Side chains at the interface of a minibinder and a DUF6957 protein

A tryptophan in a loop was the most distinctive residue at this site, offering both a broad aromatic face and a hydrogen bond donor. It belonged to the target, a DUF6957 domain-containing protein from Alteromonadales, whose sequence here may cover only one domain. The binder was a helical minibinder of 84 residues. All structures and outcomes below were computed, with no affinity measured.

Target sequence: MKTTPTAHLNNLVSAFNHEGDLFDAGCDECDIDLYKSKSRKLFPYKSICVVKSWMWWDFEVTEEQSSLLKQNGQHASLIKADNVIDDETGRFRSGDWVRSSPLVSFTENCIFETQNTVYLLVGKGSRKTVSLDTAIAFV

Starting binder sequence: QNFKLTEETMKEMAKEHPELFEKAKEYIKILMKDGKSAKDILEFAASLIREYEKEKGIRFSRNKKSQLAFAIAYLLAKEFEEEQ

In the starting model, the binder's fourth helix ran from the target's W97 loop to a helical stretch bearing L9, L12 and F16. The binder's third helix and an early loop also reached the target. Each variant carried one mutation and was compared with the current lead, the best design up to that point.

The F70M variant was predicted to perform better against the target than the starting design. In the binder's fourth helix, F70 had rested against target L12, F16 and F138, whereas methionine touched L12 and V13. Binder K4, K39 and L42 gained contacts with target N17, A137 and V139, respectively, while binder S66 lost its hydrogen bond to W97. A flexible chain may have let the surfaces settle together more easily than a rigid ring did. This variant became the current lead.

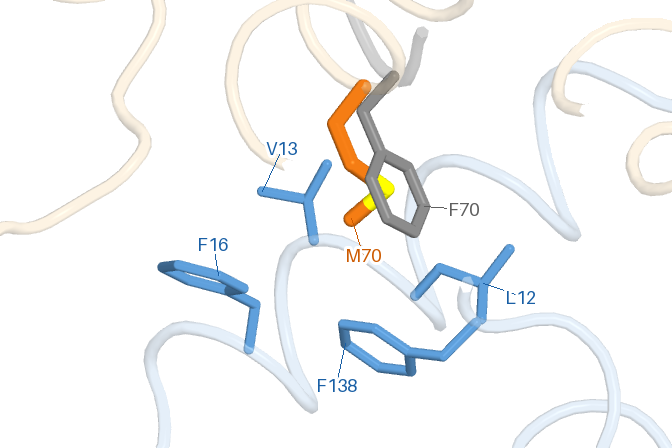
F70M beside target L12, V13, F16 and F138, with the old side chain gray, the new one orange and target residues blue. In every panel, a dashed line is a polar contact in that particular model; only those that persist from model to model count as bonds in the text.

Carrying L5K, the binder was expected to attach far less firmly. L5, in the binder's early loop, had lain against target F16 and hydrogen bonded through its backbone to N17. The variant could not be placed reliably on the target, so its contacts were unknown. A charged side chain was probably a poor substitute for leucine beside an aromatic ring.

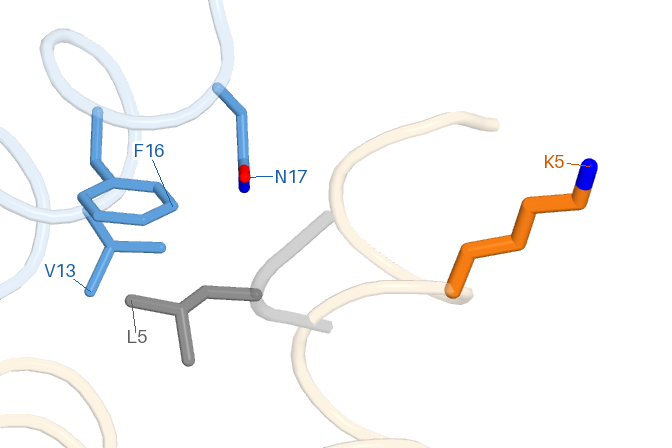
L5K laid onto the earlier design's pose, with target V13, F16 and N17.

Benchmarked against the current lead, S66T ranked higher for predicted binding. Serine at this fourth-helix position had hydrogen bonded to the backbone of target V139. Threonine instead hydrogen bonded to W97 and pressed against it, plausibly because it kept the hydroxyl while adding a methyl group. Binder F3 also met target D82 and W97, and binder M10 met V13, although K4 and K39 lost their contacts with N17 and A137. The current lead now carried F70M/S66T.

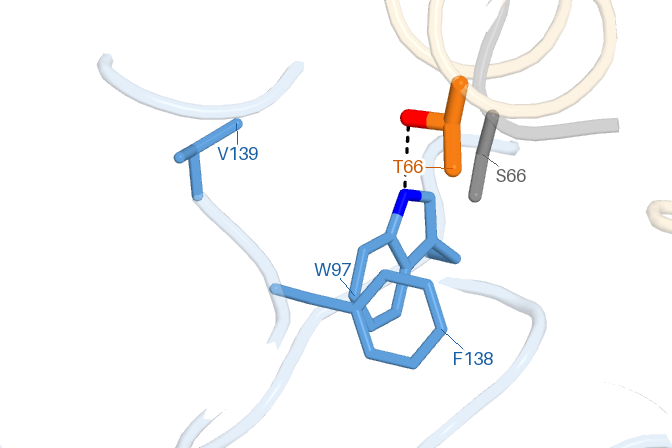
S66T with target W97, F138 and V139.

Swapping in R62K left a much weaker binder, by prediction. From the fourth helix, R62 had lain against target F92, D96 and W97 and hydrogen bonded to the W97 backbone. The lysine variant had no dependable pose. Since lysine kept the positive charge, the site probably needed more than charge, perhaps arginine's flat guanidinium group with its several donors.

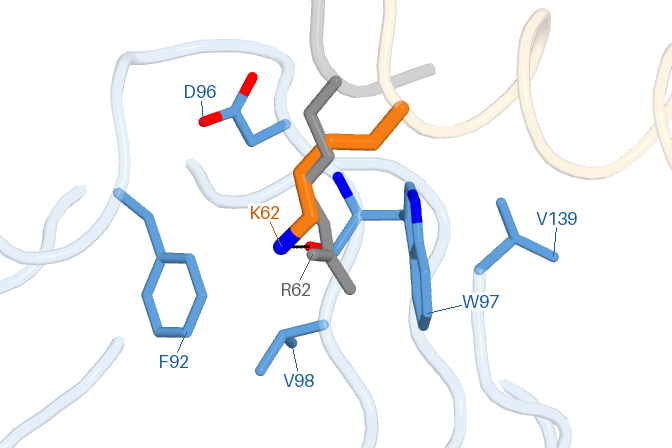
R62K with target F92, D96, W97, V98 and V139.

Applied to this binder, A77N was predicted to be strongly detrimental. A77, farther along the fourth helix, had only grazed target T6 and L9. Asparagine touched both and hydrogen bonded to T6, while binder Y74 lost contact with L9. The larger residue may have disturbed the close fit of the helices, at a cost that a new hydrogen bond could not repay.

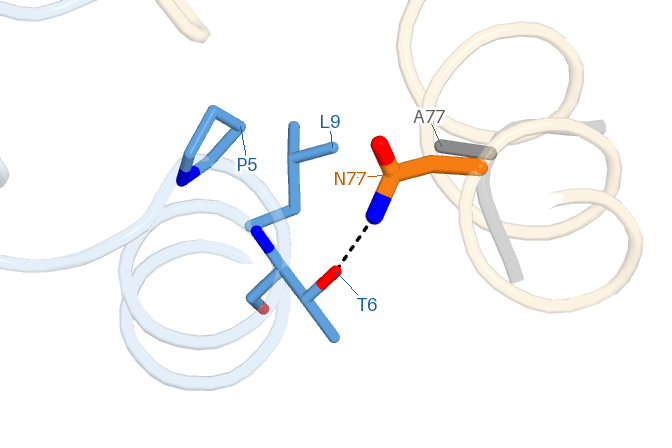
A77N with target P5, T6 and L9.

The modelled interaction of the N63Q variant lost much of the current lead's strength. In the fourth helix, N63 had hydrogen bonded to the backbone of target G95 and W97 and nestled against D96 and W97. Glutamine merely brushed D82, G95 and W97. Binder Q67 and M70 gained contact with target F16, but binder F3 came away from F16, D82 and W97. One extra methylene apparently put the amide out of register with the loop.

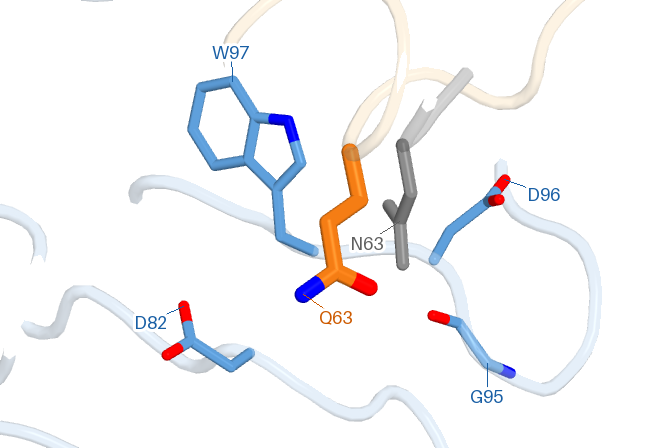
N63Q with target D82, G95, D96 and W97.

The A77M variant performed far worse than the current lead in the predictions. Methionine leaned on target P5 and T6, where alanine had scarcely reached T6 and L9. Meanwhile binder L5, M10 and A38 lost their respective contacts with target F16, V13 and L9. With both a polar and a nonpolar replacement faring badly, size was the likeliest problem.

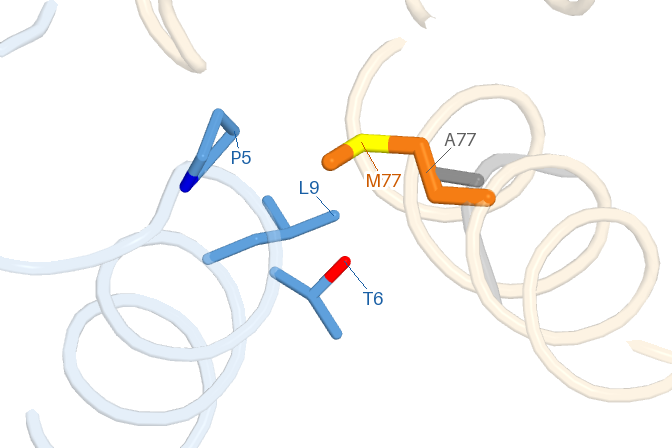
A77M with target P5, T6 and L9.

With Y74G, the binder was predicted to hold the target far less firmly. Y74 had spread from the fourth helix across target L9, N10 and V13, and the glycine variant yielded no trustworthy complex. Glycine removed the whole side chain and also tends to destabilize helices, so either effect could have contributed.

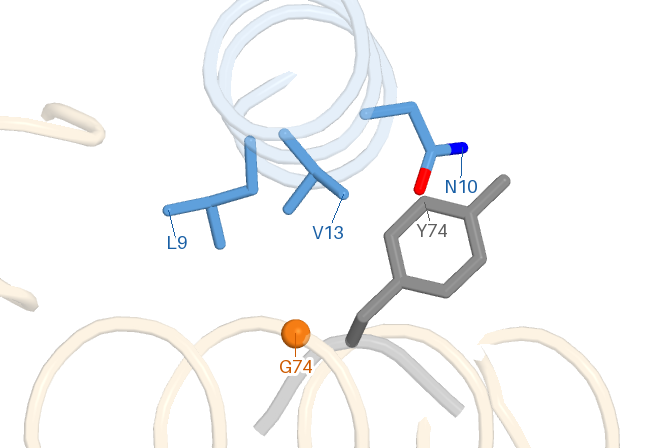
Y74G with target L9, N10 and V13.

Set against the current lead, N63D ranked far lower for computed binding. No convincing pose remained to compare with asparagine's hydrogen bonds to target G95 and W97. Aspartate has nearly the same shape, but lacks the amide donor and would bring a negative charge near target D96. Together with N63Q, this suggested that both length and chemistry mattered here.

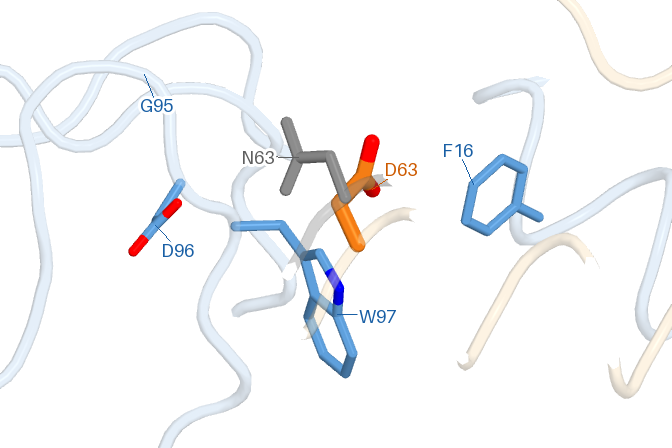
N63D with target F16, G95, D96 and W97.

Putting in A73L made for a far weaker predicted binder. A73 had sat in the fourth helix directly against target L9, and the leucine variant could not be docked with any certainty. Although leucine suits a nonpolar partner, there was probably no room for it.

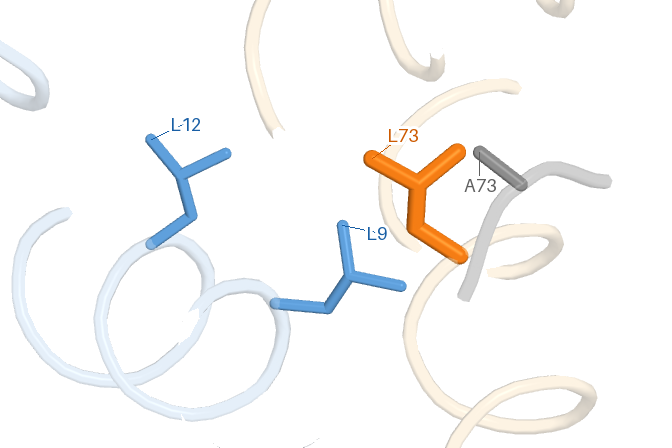
A73L with target L9 and L12.

R62E was predicted to be highly detrimental to binding. Arginine's contacts with target F92, D96 and W97 gave way to an uncertain pose. Glutamate would face the like charge of D96, but repulsion could hardly be the whole story, because lysine had also fared badly. Loss of the guanidinium group was the explanation that fitted both.

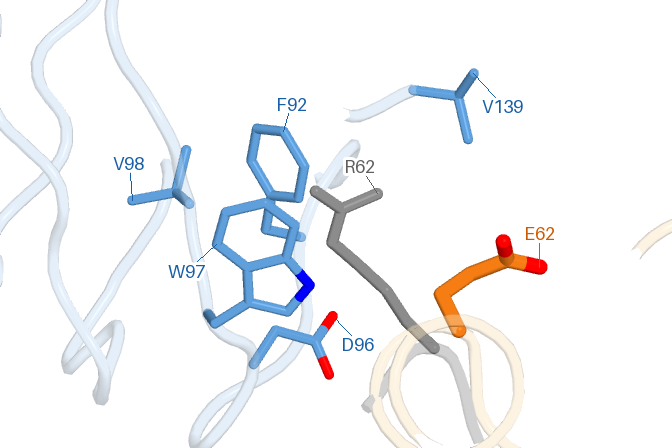
R62E laid onto the earlier design's pose, with target F92, D96, W97, V98 and V139.

The interaction computed for M70I fell far short of the current lead's. Isoleucine exchanged methionine's partners, target L12 and V13, for F16 and F138, which the original phenylalanine had also touched. Binder I41 gained target P5, but binder F3 lost F16, D82 and W97. All three residues tried here were hydrophobic, so methionine's advantage probably lay in its unbranched, adaptable shape.

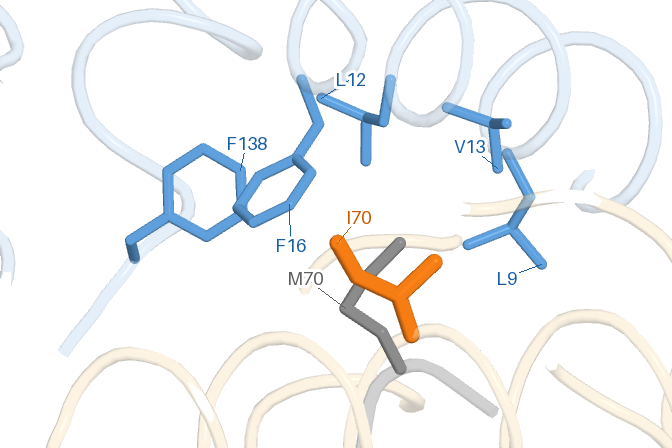
M70I with target L9, L12, V13, F16 and F138.

Against the target, the A38P variant was predicted to do far worse than the current lead. A38, in the third helix, had touched target H8 and L9, and proline kept both while adding P5. Target F16 lost binder L5 and gained M70. The local contacts did not explain the drop, though proline's constrained backbone may have shifted the helix.

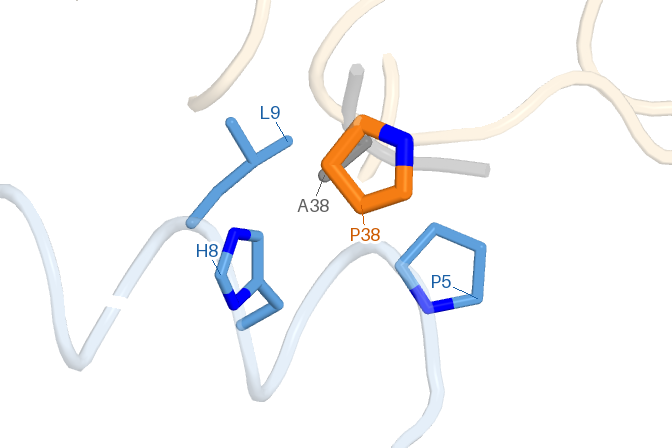
A38P with target P5, H8 and L9.

Bearing A73I, the binder was expected to attach much less firmly. Isoleucine still touched target L9, as alanine had, but binder L42 and Y74 both lost their hold on that residue, while M70 gained F16. As with leucine, bulk seemed to be the trouble, here wedging neighbouring side chains away from L9.

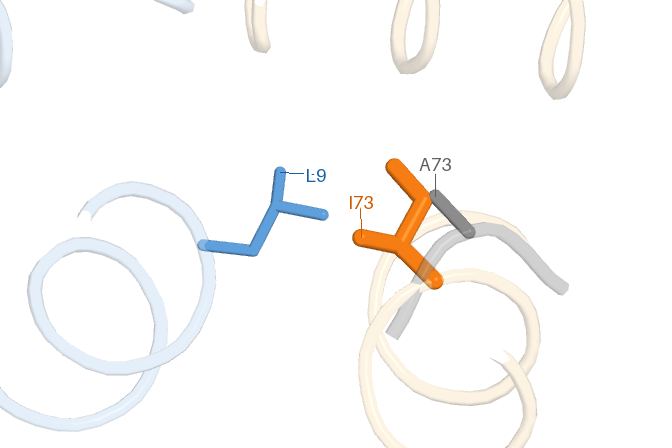
A73I with target L9.

Compared with the current lead, A69I ranked far higher for predicted binding. A69, in the fourth helix, had made no lasting contact, whereas isoleucine reached target V139. The binder's early loop also engaged further, with N2 hydrogen bonding to target S53 and N83, and F3 forming a backbone-to-backbone hydrogen bond with D82. Isoleucine probably filled a vacant hydrophobic space, and may thereby have steadied the whole pose. The current lead became F70M/S66T/A69I.

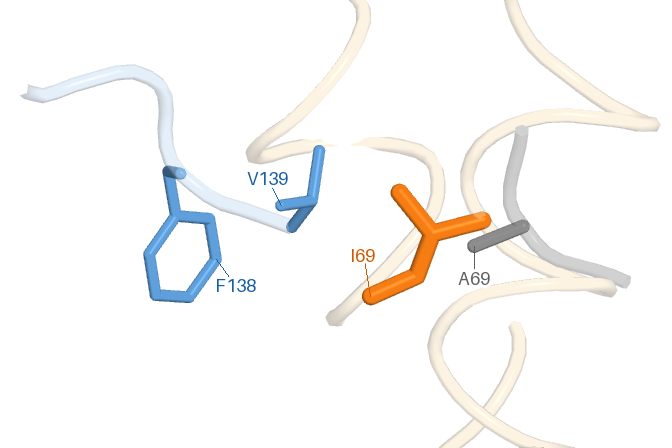
A69I with target F138 and V139.

With K36Y swapped in, the design was predicted to bind about as well as the current lead. Lysine and tyrosine alike only skimmed target P5 from this binder loop, which presumably lay too near the rim for the difference to matter. The mutation was not kept.

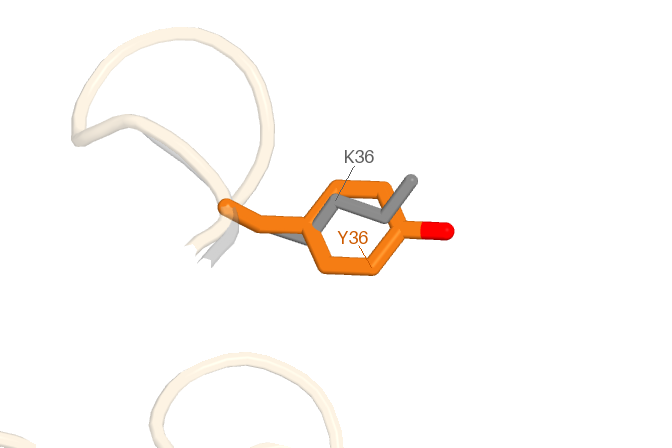
K36Y, with no target residue close enough to be drawn.

In this binder, L5E was predicted to harm binding severely. Glutamate kept the backbone hydrogen bond to target N17 but lost leucine's contact with F16. Binder N2 and F3 also lost their hydrogen bonds to target S53, N83 and D82, despite gains by binder N63 at W97 and M70 at V13 and F16. Both charges had now fared badly here, suggesting that hydrophobic contact with F16 anchored the loop.

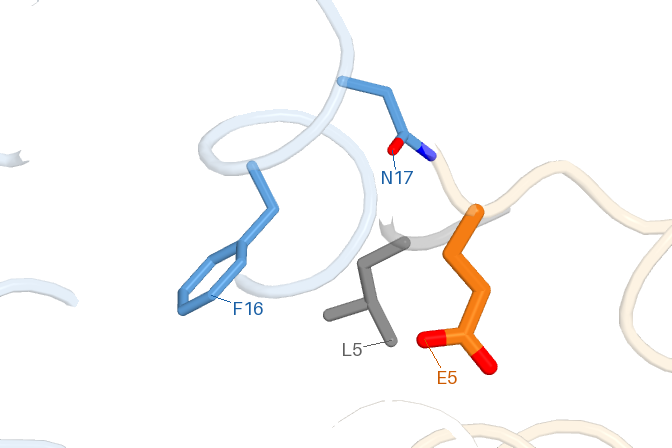
L5E with target F16 and N17.

The modelled interaction of F3Y lost strength against the current lead. In the early loop, F3 had fitted against target F16, D82 and W97, with a backbone hydrogen bond to D82, but tyrosine made no persistent contact. Binder N2 lost its hydrogen bonds and L5 left F16, while binder L42 gained target L12 and M70 gained V13 and F16. The added hydroxyl may have been hard to accommodate, dislodging the loop.

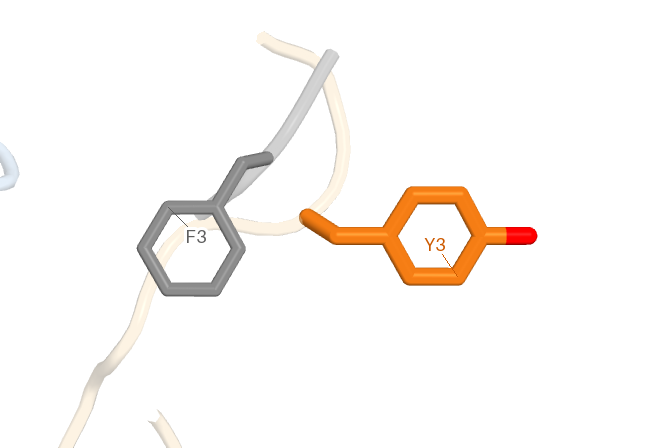
F3Y, with the old binder laid onto the new pose and no target residue close enough to be drawn.

The best design overall carried S66T/A69I/F70M, all in the fourth helix. It ranked far above the starting design for predicted binding, and its interface was modelled with confidence.

Final binder sequence: QNFKLTEETMKEMAKEHPELFEKAKEYIKILMKDGKSAKDILEFAASLIREYEKEKGIRFSRNKKTQLIMAIAYLLAKEFEEEQ

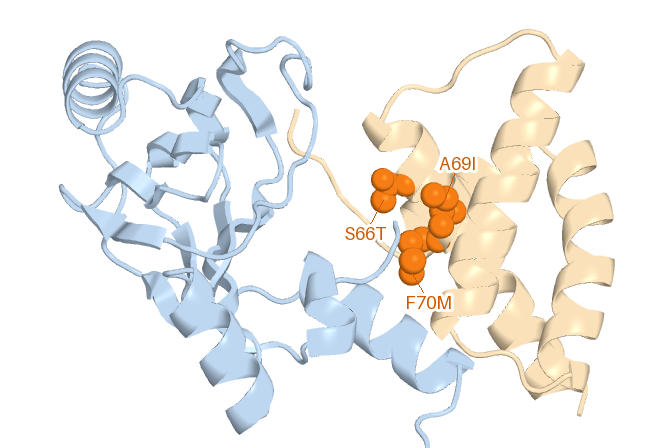
The final complex, with the target pale blue, the binder pale orange and the side chains changed by S66T/A69I/F70M as orange spheres.

At the target's W97 loop, the predictions favored precise polar chemistry from the binder: arginine at 62, asparagine at 63 and threonine at 66. Across target L12 and V139, they favored flexible methionine at binder position 70 and isoleucine at 69. Around target L9, they preferred the large ring of binder Y74 with small alanines at 38, 73 and 77. At target F16, they preferred nonpolar F3 and L5 from the binder's early loop.

The changes to avoid, by the same predictions, were charge at binder position 5, a ring hydroxyl at 3, proline at 38, isoleucine at 70, glycine at 74, extra bulk at 73 or 77, and even close substitutes at 62 and 63. A larger hydrophobic side chain was favored at 69, where there appeared to be room, but disfavored where alanine already reached the target.